Q: What are the two sequences?

A: The target is ribosomal protein L7Ae from Eubacteriaceae: MDNEKFYSFLGLCQRAGQVVSGEVAVNLQIQKRKIHLIILAKDASDNTKKKYTYQSQKNKIPILIFGNKELLGRAIGKEYRALIGIKDKNMAINLINIQRINNIGGETRV

The starting binder is a nanobody: QVQLQESGGGLVQAGGSLRLSCAVSGITVSGAFMYWYRQAPGKQRELVAIIFMDGDTAYADSAKGRFTISRDNTKNTVYLQMDNLKPEDTAVYYCNAQKGISLYWGQGTQVTVSS

This is the structural model for those sequences.
């Protein structure tokens, strides 16, 4: 049940043509300045997390560590996906908002 | 260590304006994604505005046209200008920074809009 709204909205983003997934496609769209949000599965490898944390800072694109490869893939009608890019800025904002609401009990305050 | 300190909240009549400030230390505001959130009594926390590292901005629907996020890199401070305030804008407003995958929160500042 956790995060059902996130996955549902991610599916809407995919149907609107605003999702890219996989390293090659995401990297290409990052270079074209077409990505407004990076989403990484929590079960992505440490190397993948380090790479895309660096890409987030370097390219100035927000990143969410969220969900898992299975559920992210299913949400966009694909197999396992560790890495997703969101092309539409308003959809990226809504995903960020949903993620922060869904993680109220799990988000660390500092 | 990273610290975020909000200020500028208070009591204001409907139709009025307030400017919130978030003074940041330990990281630069230009090297982070900066956000304003709010939480009204009995409600979930919600996003209000983002200023991206490149200076581009985005707003929740509830804030568009009335609120403006900005930053002053020299003062390492982020602002939220709130105009045409309504009673439903009453909330604690929180500054939030994202550097890499790390999140930092301020303590919040109370905004109360009376009719």
């Amino acid at each position: 049940m956790d995060n059902e709204k996130f996955y549902s909205f991610l599916g809407l983003c995919q149907r609107a043509g605003q999702v890219v997934s996989g390293e090659v496609a995401v990297n290409l769209q990052i270079q074209k300045r077409k990505i407004h949000l990076i989403i990484l599965a929590k079960d992505a490898s440490d190397n993948t997390k380090k790479k895309y944390t660096y890409q987030s800072q370097k390219n100035k694109i927000p990143i969410l560590i969220f969900g898992n490869k299975e559920l992210l893939g299913r949400a966009i009608g694909k197999e396992y996906r560790a890495l997703i890019g969101i092309k539409d800025k308003n959809m990226a904002i809504n995903l960020i908002n949903i993620q922060r609401i869904n993680n109220i009990g799990g988000e660390t305050r500092v | 260590q990273v610290q975020l300190q909000e200020s500028g909240g208070g009591l204001v009549q409907a139709g009025g304006s307030l400017r919130l400030s978030c003074a940041v230390s330990g990281i630069t505001v230009s090297g982070a994604f900066m956000y304003w959130y709010r939480q009204a009594p009995g409600k979930q926390r919600e996003l209000v505005a983002i200023i991206f590292m490149d200076g581009d901005t985005a707003y929740a629907d509830s804030a568009k046209g009335r609120f403006t996020i900005s930053r002053d890199n020299t003062k390492n401070t982020v602002y939220l200008q709130m105009d045409n305030l309504k009673p439903e804008d009453t909330a604690v407003y929180y500054c939030n920074a994202q550097k890499g995958i790390s999140l930092y929160w301020g303590q919040g500042t109370q905004v109360t809009v009376s009719s």

Q: Where does the nanobody sit?

A: Its CDR1 and CDR3 meet a patch around target T53, Q57 and K60 to I65. CDR2 and the framework lie along the target helix bearing K89, I93, N97 and R100, while CDR3 also reaches R100. All structures and binding outcomes here come from computation, and none from experiment. Numbering runs sequentially along each chain, not by an antibody scheme, and edits are always to the binder.

Q: What does the first round, F52->Y in CDR2, do?

A: Predicted affinity increases. The ring still rests on target P62 and now also meets K89, perhaps because the hydroxyl extends its reach toward that lysine. This becomes the working design.

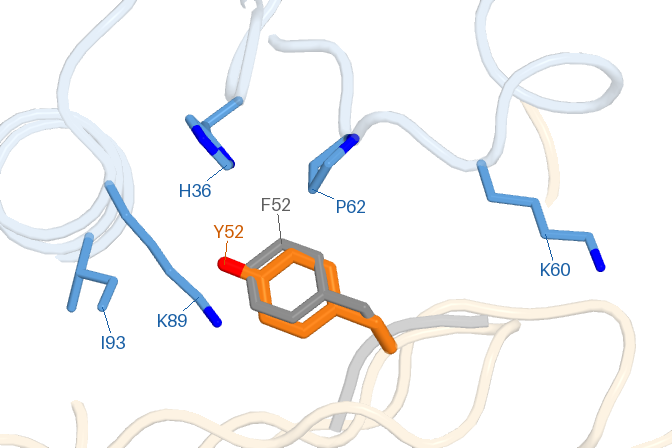
F52->Y near target P62 and K89, with the old side chain gray, the new one orange and target residues blue. Each close-up shows one of several predicted models, with close polar atoms joined by dashes; some don't hold up in repeat predictions, and the text doesn't count them.

Q: What about Y52->S with Q98->F and Y104->R in CDR3?

A: Predicted affinity decreases sharply, and no reliable complex emerges. The edits remove the ring on target P62, the glutamine that hydrogen-bonds to target R100 and the I63 backbone, and the tyrosine against target T108. Any of these could matter.

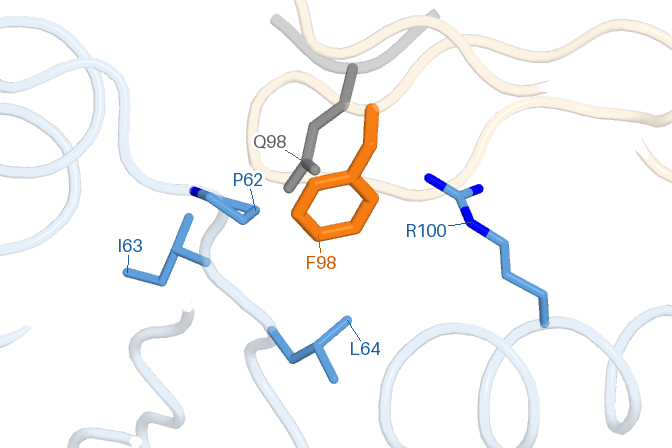
Q98->F near target P62, I63 and R100.

Q: And I50->V in CDR2, with G100->P and L103->G in CDR3?

A: They are predicted to weaken binding greatly, leaving the placement uncertain. Binder I50 only grazes the target, but G100 makes a backbone hydrogen bond to target Q57, which proline might disturb. Glycine at 103 has no side chain to lay against target R100.

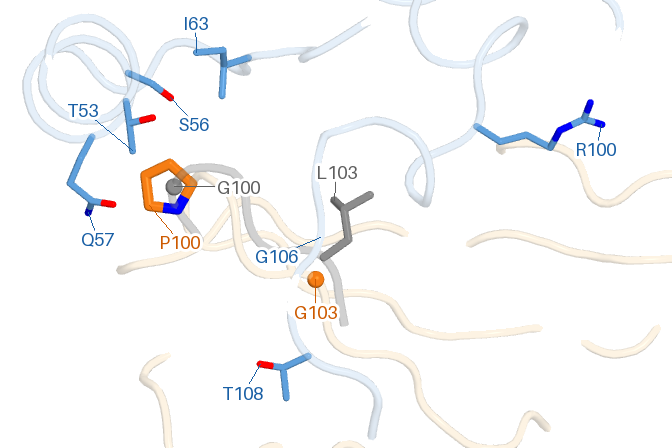
G100->P and L103->G near target Q57, R100 and T108.

Q: How does N96->P, at the base of CDR3, fare?

A: Predicted affinity decreases. Asparagine brushes target R100, and proline makes no lasting contact. So small a loss explains little; proline may instead strain the binder's backbone.

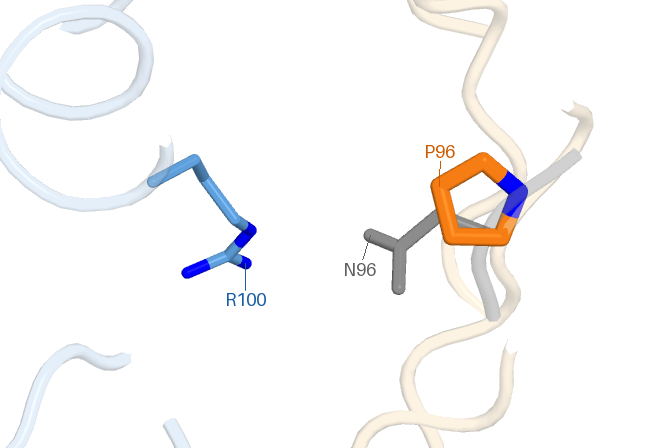
N96->P near target R100.

Q: What follows from G100->L, I101->T and L103->D, all in CDR3?

A: Predicted affinity decreases steeply, with no dependable pose. Binder I101 lies on target T53, I63 and I65, a largely nonpolar patch that threonine probably suits less well. The set also adds bulk by target Q57 and swaps the leucine on target R100 for a charge.

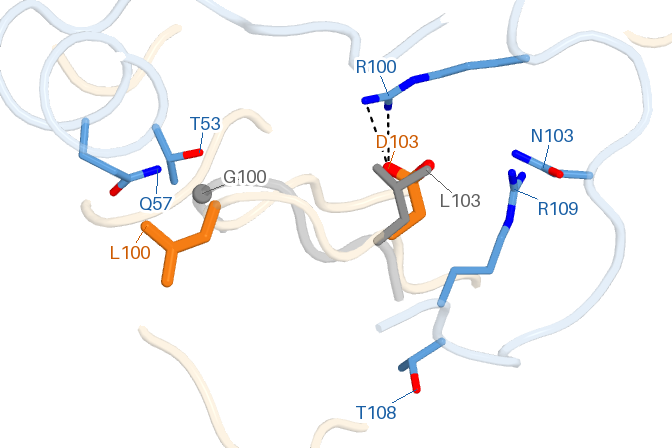
G100->L and L103->D near target Q57, R100 and T108.

Q: And Y52->D and A58->M in CDR2, with L103->R?

A: The trio is predicted to weaken binding severely, and its position is unresolved. It removes the ring on target P62, enlarges the small residue against target I93 and brings a positive charge toward target R100. Their effects cannot be separated.

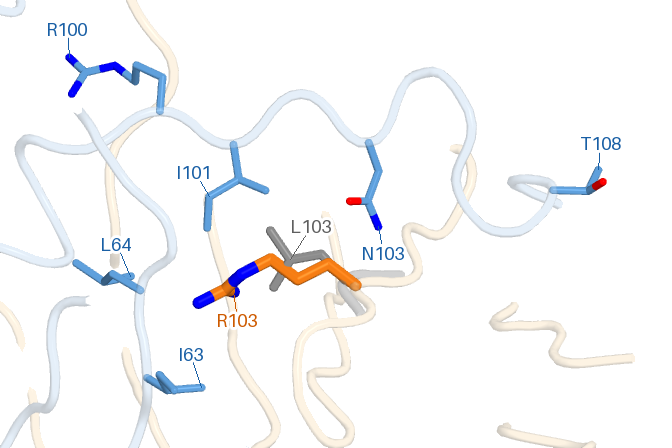
L103->R near target R100 and T108.

Q: What does M53->T in CDR2 do alone?

A: It is predicted to weaken binding greatly. Methionine lies along target Q57 and K60, whereas threonine only skims K60. Binder D54 picks up contact with K60, but binder G31 and G100 both lose their backbone hydrogen bonds to Q57. The long side chain may hold that glutamine in place for the other loops.

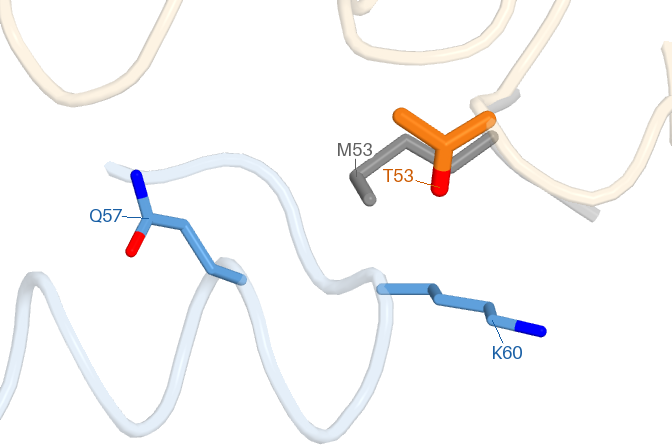
M53->T near target Q57 and K60.

Q: How about Y52->L, D56->E and I101->K?

A: Predicted affinity decreases markedly, and the docking is unreliable. Lysine brings charge to the patch at target I63 and I65, which seems a poor match. CDR2 also loses its aromatic ring at 52, and the acid that forms a salt bridge with target K89 grows longer.

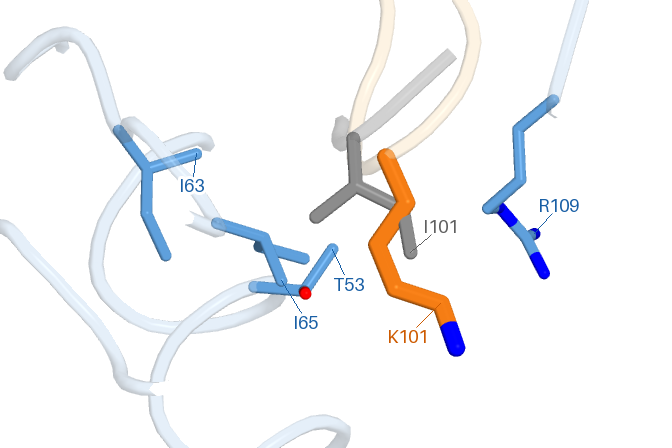
I101->K near target T53, I63 and I65.

Q: And F33->Y in CDR1, with T57->N in CDR2 and G100->H?

A: Predicted affinity decreases sharply, without a trustworthy pose. Binder F33 nestles against target K60, I61 and P62, and G100 sits by target Q57, so either site may lack room for more atoms. Binder T57 has only a faint contact with target K89 beforehand.

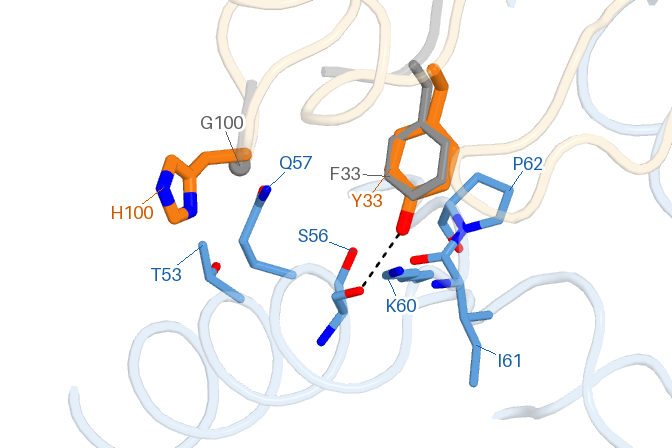
F33->Y and G100->H near target Q57, K60, I61 and P62.

Q: What about A58->G, I101->L and S102->T?

A: Together they are predicted to strengthen binding. Leucine keeps the contacts with target T53, I63 and I65, and adds both packing and a backbone hydrogen bond with V110. Binder L103 now reaches V110 too. Glycine eases off target I93, and T102 in CDR3 grazes target R109. Better engagement of the target's tail is a plausible cause, though no edit is isolated. All three enter the working design.

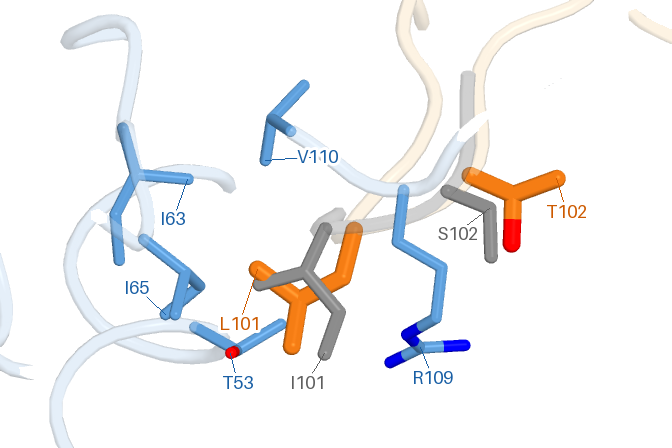
I101->L and S102->T near target I63, I65, R109 and V110.

Q: What happens with Y52->R and Y59->F in CDR2, plus L101->F?

A: Predicted affinity decreases substantially. Arginine keeps target P62 but sets a like charge beside K89. F101 meets target K49, T53 and I65 while losing I63 and V110, and binder L103 loses V110 as well. Position 59 skims target I93 either way. Repulsion and a released tail could both contribute.

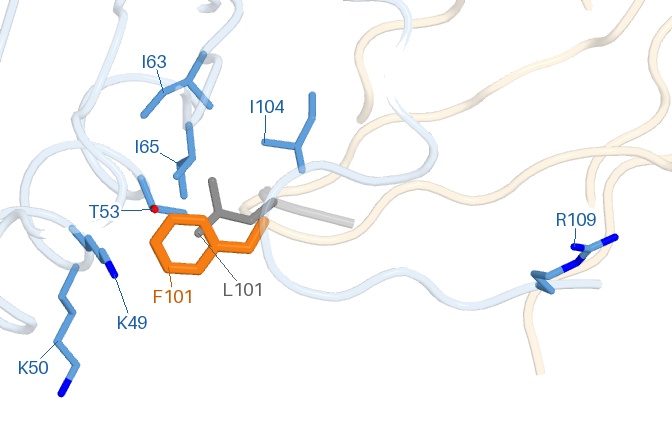
L101->F near target K49, T53, I63 and I65.

Q: And F33->L, D56->R and Y59->F?

A: They are predicted to weaken binding greatly, and no convincing complex forms. Arginine replaces the acid paired with target K89, probably turning attraction into repulsion. The ring against target K60 to P62 goes too, while position 59 has little contact to lose.

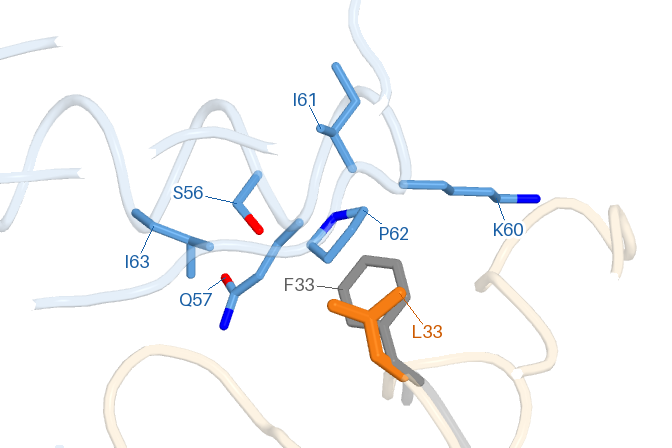
F33->L near target K60, I61 and P62.

Q: What of F33->L with L103->N and Y104->F?

A: Predicted affinity decreases steeply. L33 retains only target P62. N103 hydrogen-bonds to target R100 but gives up packing on R100, T108 and V110, and F104 loses a faint touch on target E107. Binder L101 also loses its backbone bond to V110. New contacts, from binder D54 to target K60 and binder N96 to R100, apparently cannot compensate.

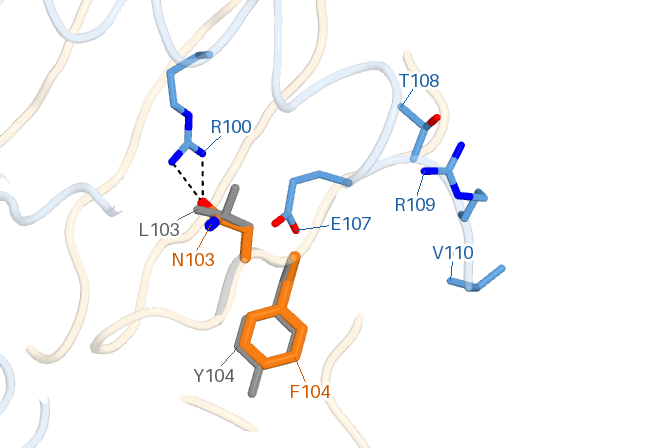
L103->N and Y104->F near target R100, E107, T108 and V110.

Q: How does G58->T fare?

A: It is predicted to weaken binding. Threonine packs against target I93, which glycine only brushes, but binder T57 loses its backbone hydrogen bond to target K89. The added bulk may nudge CDR2 away from the helix.

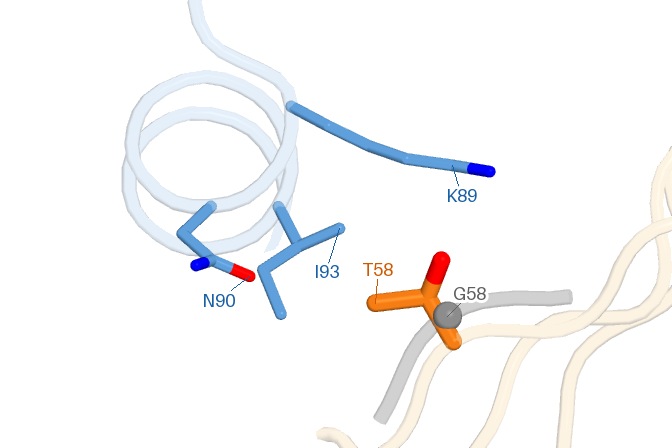
G58->T near target K89 and I93.

Q: And L103->I?

A: Predicted affinity decreases. Isoleucine keeps target V110 and makes a backbone hydrogen bond with T108, but no longer packs on R100 or T108. The two side chains are equally large, so shape is the likely difference: isoleucine branches closer to the backbone.

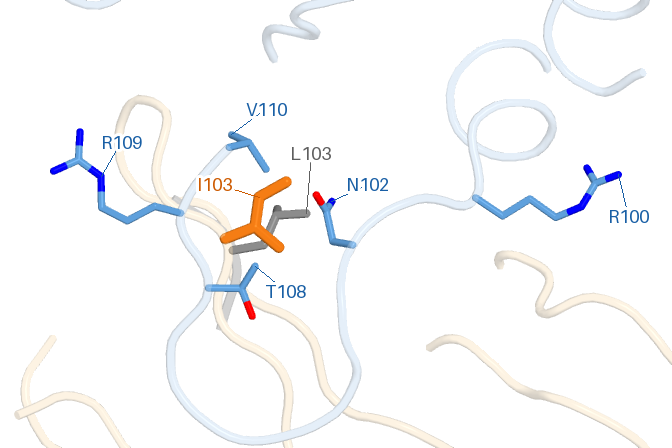
L103->I near target R100, T108 and V110.

Q: What does Y35->W in CDR1 do?

A: It is predicted to weaken binding greatly. Tryptophan keeps target I96 and adds R100, which also gains a hydrogen bond from binder N96. Yet binder L101 and L103 both let go of target V110, suggesting that the larger ring disturbs the fit between CDR3 and the tail.

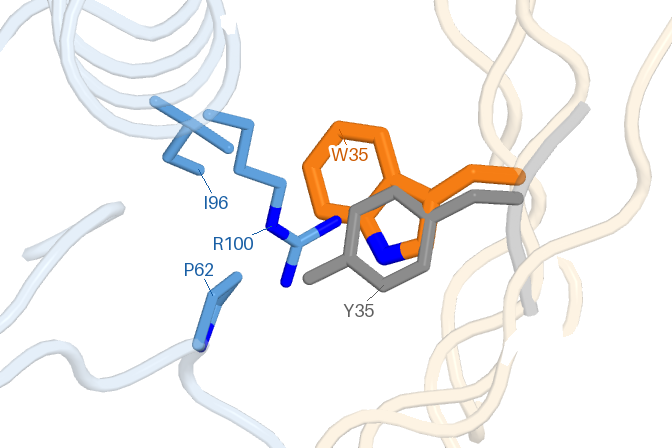
Y35->W near target I96 and R100.

Q: What about Y35->D, with K99->P and L103->W in CDR3?

A: Predicted affinity decreases sharply, and the arrangement is uncertain. Aspartate puts charge where a ring covers target I96. Proline constrains a position that hardly contacts target Q57, and tryptophan may overfill leucine's place among target R100, T108 and V110.

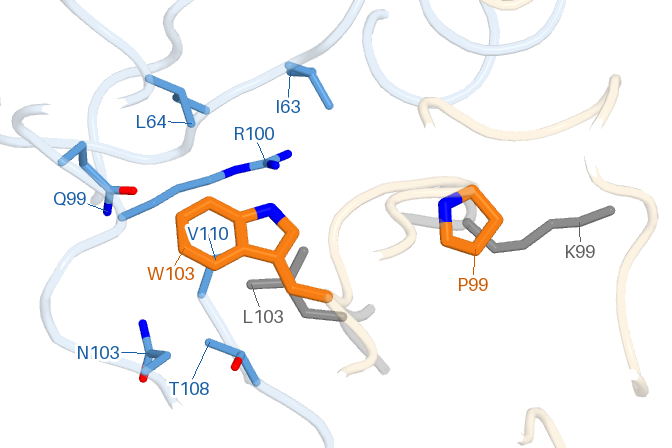
K99->P and L103->W near target R100, T108 and V110.

Q: And Y52->R, G58->S and L103->V?

A: The combination is predicted to weaken binding severely. R52 again sits near the like charge of target K89, now without packing on P62. S58 meets target I93, while binder T57 loses its bond to K89. V103 makes only a backbone bond with target T108, and binder L101 stops packing on V110. Binder N96 gains a bond to target R100, but both CDR2 and CDR3 seem less well seated.

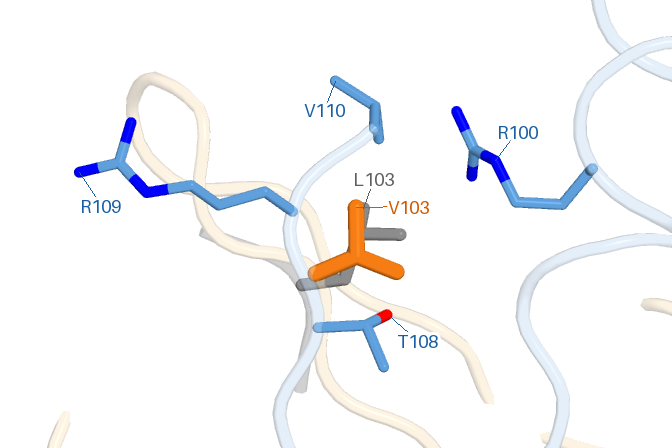
L103->V near target R100, T108 and V110.

Q: What comes of F33->A, D54->N and L101->P?

A: Predicted affinity decreases greatly, with no credible pose. Alanine strips the ring from target K60 to P62, and proline loses leucine's reach and cannot donate a backbone hydrogen bond. D54 in CDR2 only grazes target K60 beforehand, so it seems a lesser suspect.

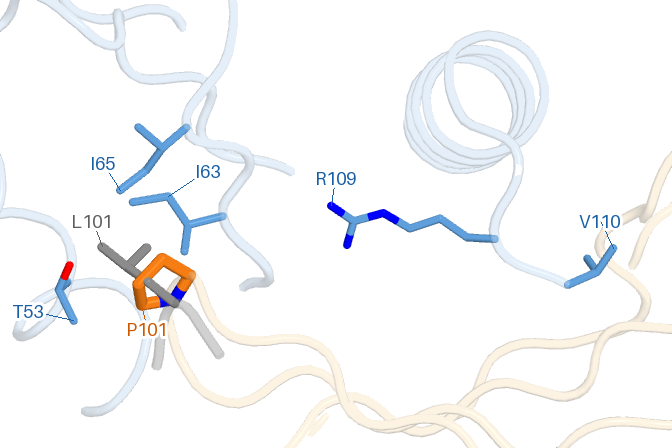
L101->P near target I63, I65 and V110.

Q: Which design comes out best overall?

A: The working design from round ten, carrying F52->Y, A58->G, I101->L and S102->T. Its predicted affinity is far above the starting design's, and its interface is modelled with confidence.

Its sequence is: QVQLQESGGGLVQAGGSLRLSCAVSGITVSGAFMYWYRQAPGKQRELVAIIYMDGDTGYADSAKGRFTISRDNTKNTVYLQMDNLKPEDTAVYYCNAQKGLTLYWGQGTQVTVSS

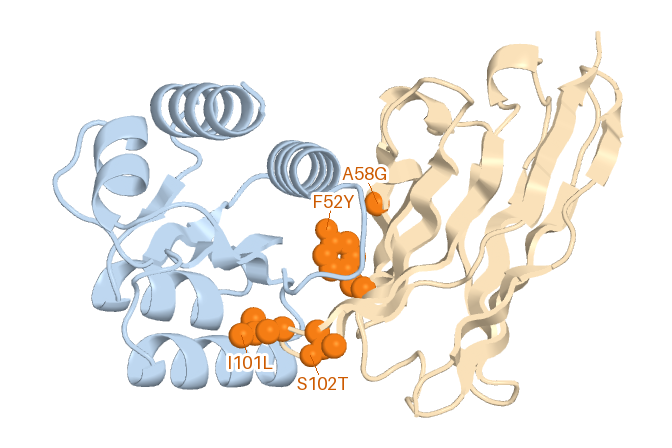
The final complex, with the target pale blue, the binder pale orange and side chains that differ from the start as orange spheres.

Q: What does this target want from a binder?

A: The predictions favor nonpolar side chains that fit closely. In CDR3, that means leucine at 101 on target T53, I63, I65 and V110, and leucine at 103 across target R100, T108 and V110. In CDR2, they favor tyrosine at 52 between target P62 and K89, the long M53 along target Q57 and K60, and little bulk at 58. In CDR1, tyrosine at 35 fares better than tryptophan.

The best design also keeps F33 on target K60 to P62, D56 paired with target K89, Q98 bonded to the target I63 backbone and G100 bonded to target Q57, though these are only ever changed alongside other edits.

The predictions argue against proline at 96 and, less directly, against positive charge near target K89 or charge at binder 101 and 103. They also disfavor extra local contact that comes at the cost of backbone hydrogen bonds to target K89 or V110.